Editing a minibinder against YurZ

The target is the alkylhydroperoxidase/carboxymuconolactone decarboxylase family protein YurZ.

Target sequence: MESRGVKLPLEGQSTTTPENRHEKGLEVQKSIFGEIIDKMYESSPENQIHIQKYLSANCFGDYYTRTGLDVKTRELLTFCILLALGGCEPQLKGHIVGNLKVGNDKKVLLDAVTQALPYVGYPRTLNAIACLNEIMPE

Starting binder sequence: DDDDFDDNSFIIHDITVYPTDDNVVVVVEFERGGKRYTKEFTISRDFLRIFGDDDKDAMETNALITAAVLIALS

The predicted pose of the binder on its target:
């Protein structure tokens, strides 16, 4: 019996199991980012492939598949988390593309950057705007 | 089973938004370092850049963004 079997009163509910979380996570990951995910797996050395598996199973299998927040909102919040962490510009650009795929346009992302500005400051904000203009020049 | 994924992720499990007259309360359940936490934020409507009290979708989204940013910075 897993120690994390204790239920909490939550709005969202899991839609995956320990046995299928990697497969379901990979499905969501590909639905957002496409076939580049296969290339990421193929290009990963054996001593680094576990990072790709964790990403698919945990972030996308356990997190993105939960009910309560739709994928459009979850992708937006991931963009905001990466923006706030800083130093994550390659990942930020990838998630800008992911946000477009799930229906968040440039105005939505600019509004999110503006909302984050009082907390993250101007350097991180200007870096995020540069990433946005690179991916979505118009 | 020694799961290779332990203690290194930051994951938002769920968020509940509860607006009041002057504020929005956001309750976030998240996982960090393999442990679950619940945090509550009370954020003023003025700080959320909500245009009018009847724009519930914008207010809710801005509250979620603010909570995610604050947790990421913590």
């Amino acid at each position: 019996m897993e120690s994390r079997g204790v239920k909490l009163p939550l709005e969202g509910q899991s839609t995956t199991t320990p046995e299928n979380r990697h497969e379901k996570g990979l499905e969501v990951q590909k639905s957002i980012f496409g076939e580049i995910i296969d290339k990421m797996y193929e290009s990963s050395p054996e001593n680094q492939i576990h990072i790709q598996k964790y990403l698919s199973a945990n972030c996308f299998g356990d997190y993105y598949t939960r009910t309560g927040l739709d994928v459009k909102t979850r992708e937006l919040l991931t963009f905001c988390i990466l923006l706030a962490l800083g130093g994550c510009e390659p990942q930020l650009k990838g998630h800008i593309v992911g946000n477009l795929k799930v229906g968040n346009d440039k105005k939505v992302l600019l509004d999110a950057v503006t909302q984050a500005l009082p907390y993250v400051g101007y350097p991180r904000t200007l870096n995020a705007i540069a990433c946005l203009n690179e991916i979505m020049p118009e | 089973d020694d799961d290779d994924f332990d203690d290194n992720s930051f994951i938002i499990h769920d968020i509940t938004v509860y607006p009041t007259d002057d504020n929005v309360v956001v309750v976030v359940e998240f996982e960090r370092g393999g442990k679950r936490y619940t945090k509550e934020f009370t954020i003023s409507r003025d700080f959320l850049r909500i245009f009018g009290d009847d724009d519930k979708d914008a207010m809710e989204t801005n509250a979620l963004i603010t909570a995610a940013v604050l947790i990421a910075l913590s």

Every structure and outcome here is a computed prediction, not a measurement.

1. We begin with two edits to the binder, His13 to Leu and Tyr37 to Arg. The variant is superior by the score and becomes our incumbent, the design we build on. His13, on the first strand, only grazes the target's Arg66 and Arg74. Leucine rests against target Tyr63 and Arg66, while its backbone hydrogen-bonds to both arginines. Binder position 37 makes no lasting contact either way, so leucine is the likelier contributor.

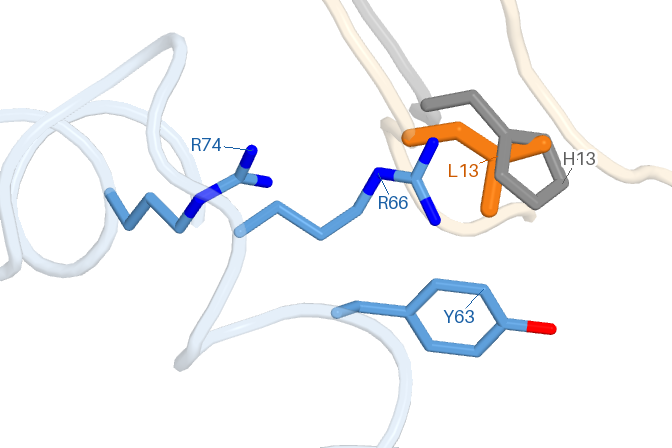
His13 to Leu, with the old side chain gray, the new one orange, and target Tyr63, Arg66 and Arg74 blue. Each close-up shows one of several predicted models, with close polar atoms joined by dashes; the description keeps to bonds found in a majority of the models.

2. Next come Glu31 to Ala and Glu40 to Gln. By the score this variant is inferior, so the incumbent stays. Glu31, on the second strand, hydrogen-bonds to target Tyr63, which alanine's methyl group cannot do. That may be the cost, although the binder also shifts, and its new Gln40 brushes target Val6.

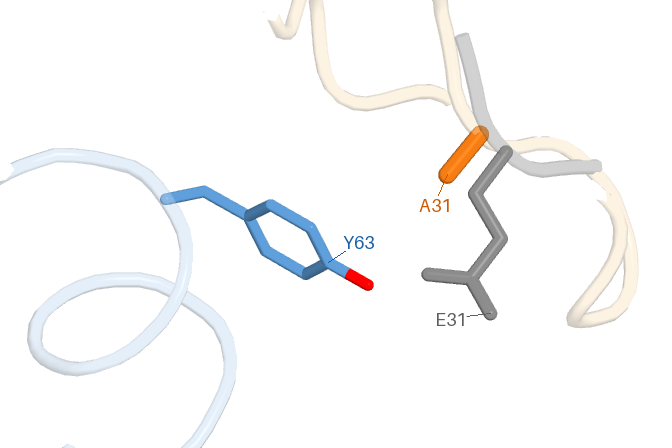
Glu31 to Ala, beside target Tyr63.

3. Glu29 to Asn with Leu73 to Tyr is inferior by the score and is dropped. Leu73, on the second helix, lies against target Ala84 and Tyr119. Tyrosine hydrogen-bonds to the Ala84 backbone and reaches target Val120, but gives up Tyr119, perhaps a poor trade. Binder position 29 only skims the target in either form.

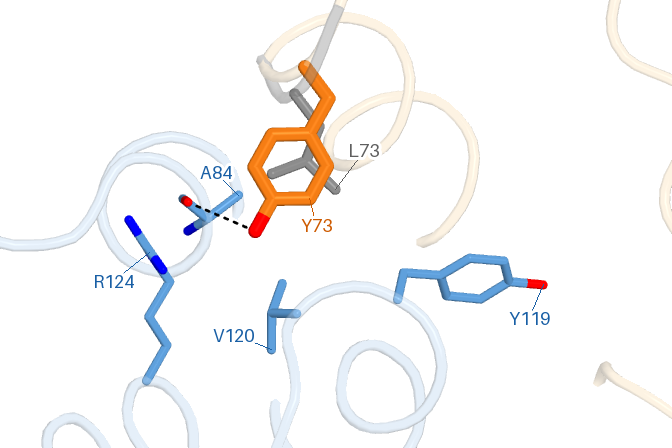
Leu73 to Tyr, among target Ala84, Tyr119, Val120 and Arg124.

4. Now take Ile12 to Thr, Phe51 to Leu and Ala72 to Leu. The result is far inferior by the score, and we keep none of it. Thr12 loses isoleucine's backbone hydrogen bond to target Arg74 and loosens from target Ile81. On the first helix, Phe51 spans target Thr114, Gln115 and Pro118, whereas leucine holds only Gln115. The binder's Leu72 reaches target Ala84 and Leu85, but its neighbour Leu73 loses Ala84. The damage may well be shared.

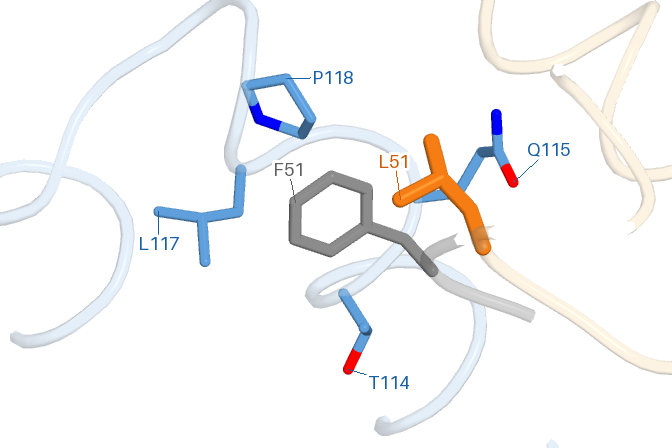
Phe51 to Leu, facing target Thr114, Gln115, Leu117 and Pro118.

5. Leu13 to Arg, Ala68 to Lys and Leu70 to Ile make a variant far inferior by the score, and the incumbent stands. The binder cannot be placed reliably, so we have only the old contacts: Leu13 on target Tyr63 and Arg66, Ala68 on target Ile81, and Leu70 on target Tyr119. Plausibly, long positive side chains fit badly beside Arg66 or in the space an alanine fills.

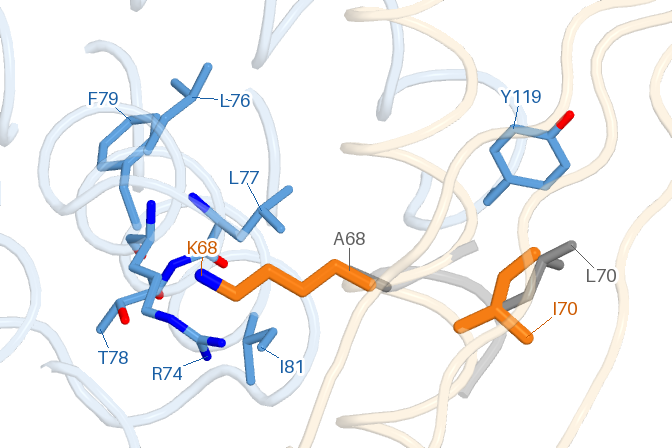
Ala68 to Lys and Leu70 to Ile, laid onto the earlier design's pose, near target Leu77, Ile81 and Tyr119.

6. This variant combines Leu13 to His, Thr61 to Ile and Asn62 to Ser. It is inferior by the score and is set aside. His13 keeps a backbone hydrogen bond to target Arg66 but lacks leucine's packing, echoing our first comparison. On the second helix, Ile61 makes only glancing contact and Ser62 still hydrogen-bonds to target Gln115. The binder also moves, and its Val69 leaves target Ala84.

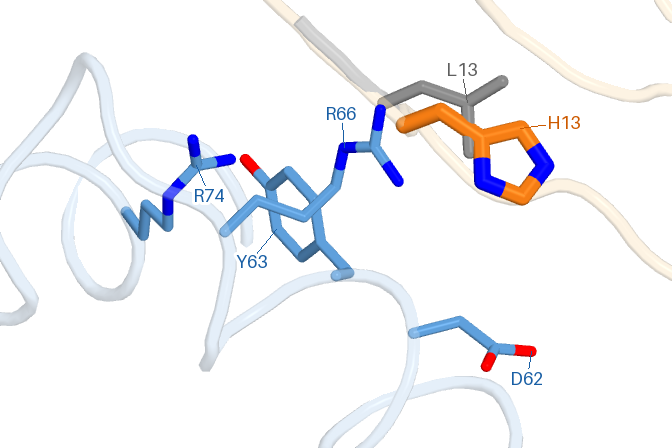
Leu13 to His, with target Asp62, Tyr63, Arg66 and Arg74.

7. With Leu48 to Met, Thr61 to Arg and Leu70 to Lys, the variant is superior by the score, and all three carry forward. Where Thr61 hardly reaches target Leu76, arginine lies along Leu76 and Val108 and forms a salt bridge with target Asp111. Its hydrocarbon stem and charged tip seem suited to a greasy patch bordered by an acid. The binder's Met48 turns a faint contact with target Gln115 into packing and a backbone hydrogen bond, and its Lys70 stays on target Tyr119. The pose shifts too, rearranging other hydrogen bonds, so no single edit can claim the gain.

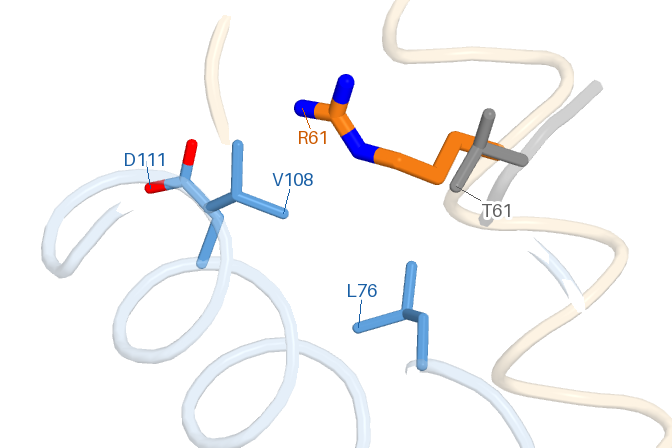
Thr61 to Arg, beside target Leu76, Val108 and Asp111.

8. On the first strand we try Ile11 to Val and Ile15 to Arg. This variant is superior by the score and takes over as incumbent. Valine keeps the contact with target Tyr63. Arginine still leans on target Leu69 and adds a hydrogen bond to the backbone of target Gly68, which may explain the gain. Nearby, binder Asp14 trades its salt bridge with target Arg66 for contacts with Gln13 and Gly68, and binder Leu13 loses its backbone bond to target Arg74.

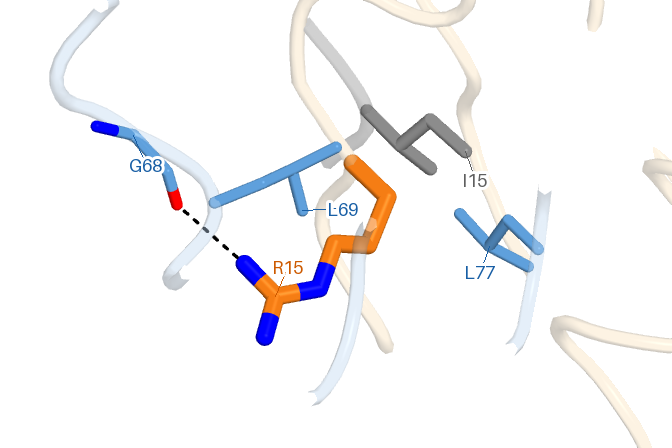
Ile15 to Arg, with target Gly68, Leu69 and Leu77.

9. Leu13 to Glu with Phe51 to Asn is far inferior by the score, and we discard both. Glu13 gains a salt bridge with target Arg66 but no longer rests on target Tyr63. Asn51 contacts target Asp111 and Thr114, abandoning the ring's hold on Gln115, Leu117 and Pro118. The new polar contacts apparently cannot repay the lost packing and the hydrogen bonds lost at binder Asp14 and Arg15.

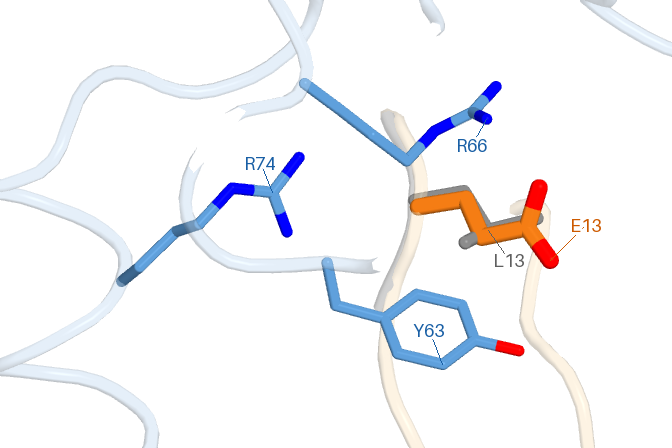
Leu13 to Glu, near target Tyr63, Arg66 and Arg74.

10. Here the edits are Val11 to Ile and Asp14 to Glu. The variant is inferior by the score, leaving the incumbent in place. Binder position 11 touches target Tyr63 either way. Glu14 keeps the hydrogen bond to target Gln13 but loses the fit against target Gly68, so the shorter acid may suit this loop better.

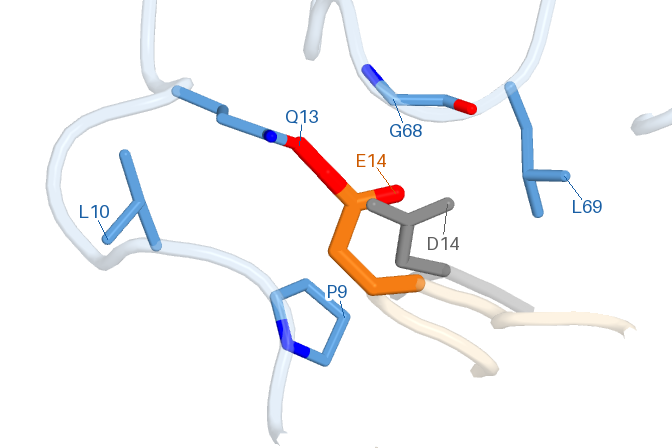
Asp14 to Glu, among target Pro9, Leu10, Gln13, Gly68 and Leu69.

11. Leu13 to Ser, Glu29 to Ile and Glu31 to Asn are together inferior by the score and are not kept. Ser13 still contacts target Tyr63 and Arg66, and binder Asn31 preserves the hydrogen bond to Tyr63, so those contacts explain little. Likelier costs are that Ile29 leaves target Pro9 and that binder Asp14 swaps target Gln13 and Gly68 for Arg66.

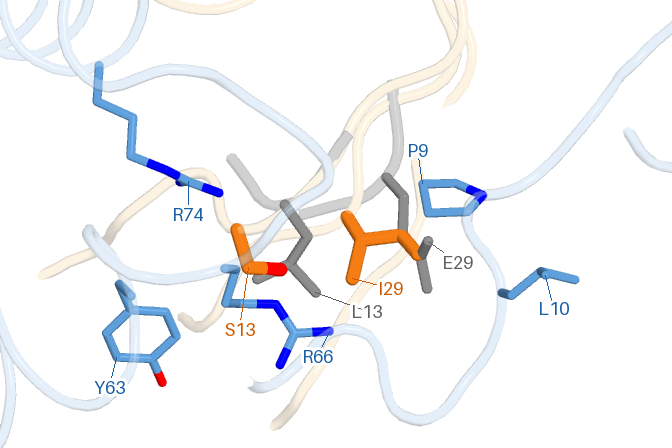
Leu13 to Ser and Glu29 to Ile, with target Pro9, Leu10, Tyr63, Arg66 and Arg74.

12. Consider Asn8 to Pro and Leu64 to Asn. By the score the variant is far inferior, and we drop it. No dependable pose emerges. In the incumbent, Leu64 on the second helix meets target Leu77, a hydrophobic pairing that an amide would probably weaken. Asn8 only skims target Leu85, but proline could distort its loop.

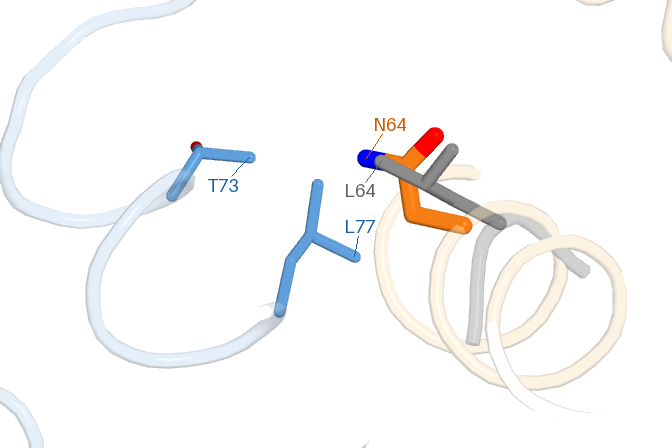
Leu64 to Asn, beside target Thr73 and Leu77.

13. Leu13 to Lys, Glu31 to Leu and Leu64 to Lys give a variant far inferior by the score, so the incumbent holds. Its placement is too uncertain to read new contacts. Judging from the old ones, the lysines would put positive charge beside target Arg66 and the hydrophobic Leu77, and leucine's side chain cannot hydrogen-bond to target Tyr63.

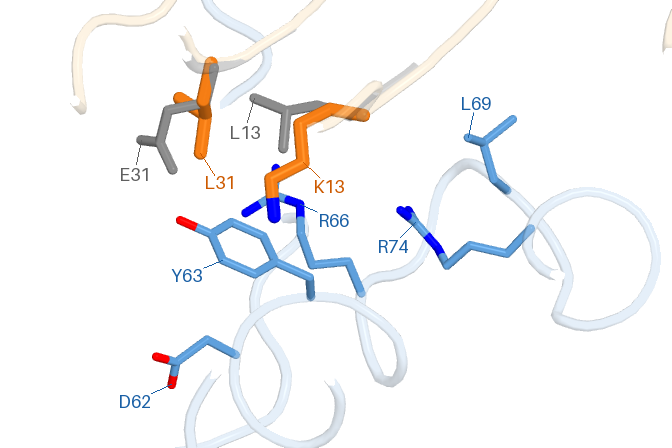
Leu13 to Lys and Glu31 to Leu, laid onto the earlier design's pose, near target Tyr63, Arg66 and Arg74.

14. We now pair Phe51 to Leu with Val69 to Ser. The pair is far inferior by the score and is rejected. Leu51 keeps target Thr114 and Gln115 but misses Leu117 and Pro118, and binder Met48 comes off Gln115. Ser69 stays on target Tyr119 while exchanging Ala84 for Ala116, bringing a hydroxyl to a largely nonpolar surface. Both edits plausibly weaken hydrophobic packing.

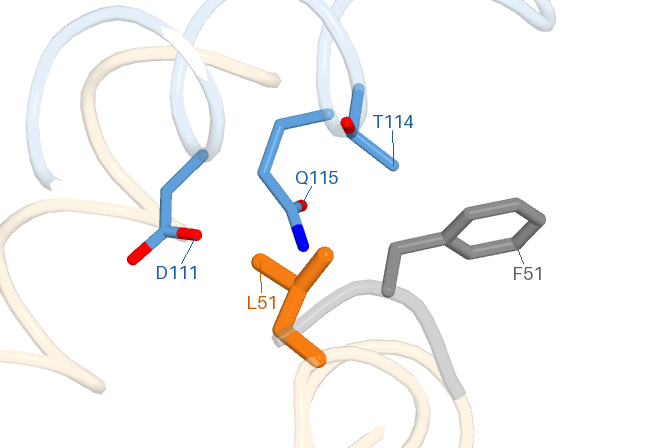
Phe51 to Leu, with the old binder laid onto the new pose, beside target Asp111, Thr114 and Gln115.

15. Leu13 to Arg with Arg61 to Tyr is far inferior by the score, and neither is kept. Arg13 makes backbone hydrogen bonds to target Arg66 and Arg74, but leaves Tyr63 and brings its charge close to that of Arg66. Tyr61 settles on target Thr73, giving up Leu76 and the salt bridge with Asp111. Added repulsion and lost attraction probably both count.

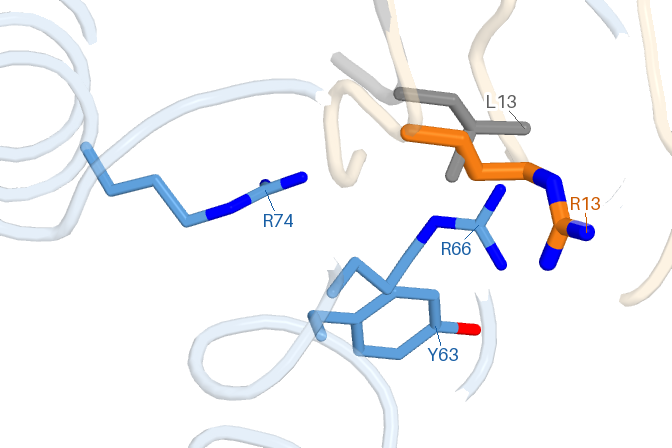
Leu13 to Arg, facing target Tyr63, Arg66 and Arg74.

16. The edits Asp14 to Trp and Tyr18 to Ala yield a variant inferior by the score, and the incumbent remains. Tryptophan lies against target Leu10 and Gln13 without aspartate's hydrogen bond. Tyr18 hydrogen-bonds to the backbone of target Arg4 and Gly5, whereas alanine finds no lasting partner. Binder Arg15 also loses its bond to target Gly68, suggesting a less well anchored strand.

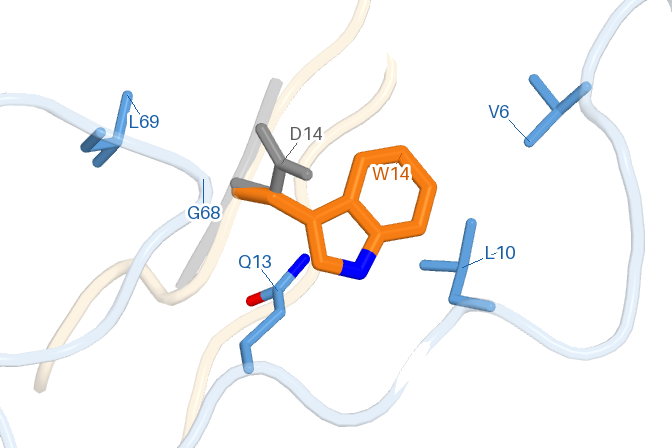
Asp14 to Trp, among target Val6, Leu10, Gln13, Gly68 and Leu69.

17. On the second helix we try Ile65 to Phe and Ala72 to Ser. The variant is inferior by the score and is not adopted. Phenylalanine keeps isoleucine's contacts with target Cys80 and Ala112 and adds Leu76 and Val108, while binder position 72 remains marginal. The ring may crowd binder Arg61, which loses Leu76 and ends up near the like charge of target Lys107.

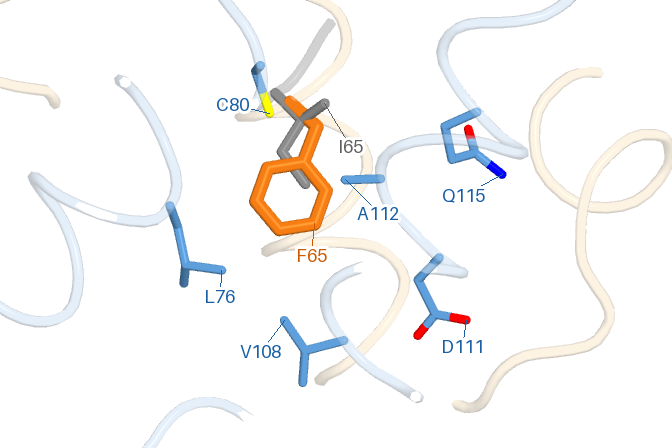
Ile65 to Phe, with target Leu76, Cys80, Val108 and Ala112.

The best design overall is variant 8, far superior to the start by the score, with a confidently predicted interface. It carries Ile11 to Val, His13 to Leu, Ile15 to Arg, Tyr37 to Arg, Leu48 to Met, Thr61 to Arg and Leu70 to Lys.

Final binder sequence: DDDDFDDNSFVILDRTVYPTDDNVVVVVEFERGGKRRTKEFTISRDFMRIFGDDDKDAMERNALITAAVKIALS

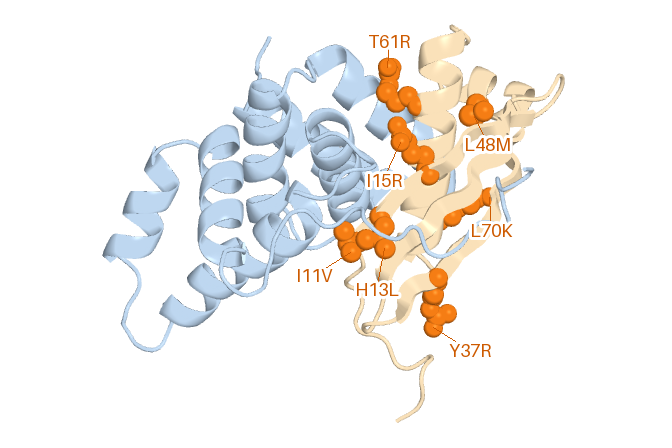
The final complex, with the target pale blue, the binder pale orange, and side chains that differ from the start as orange spheres.

So what does this target want? Every variant combines edits, so preferences at single positions are inferences. On the binder's first strand, the predictions favor leucine at 13 against target Tyr63 and Arg66, with hydrophobic Ile12 beside it. They also favor side chains that hydrogen-bond to the target's loops: the short Asp14, the long Arg15 and the aromatic Tyr18. On the second strand, they favor a hydrogen-bonding partner for target Tyr63 at position 31.

On the binder's helices, the predictions favor Phe51 spread across target Thr114, Gln115, Leu117 and Pro118, Met48 against target Gln115, and Arg61 paired with target Asp111. Binder positions 64, 65, 69 and 73 do best with aliphatic side chains, covering target Leu77, Cys80, Ala84, Ala112 and Tyr119.

In the binder, the predictions disfavor a charge of either sign at 13, a smaller residue at 51, polar residues at 64 or 69, and aromatic rings at 61, 65 or 73. New polar contacts fare best when they preserve the packing already there.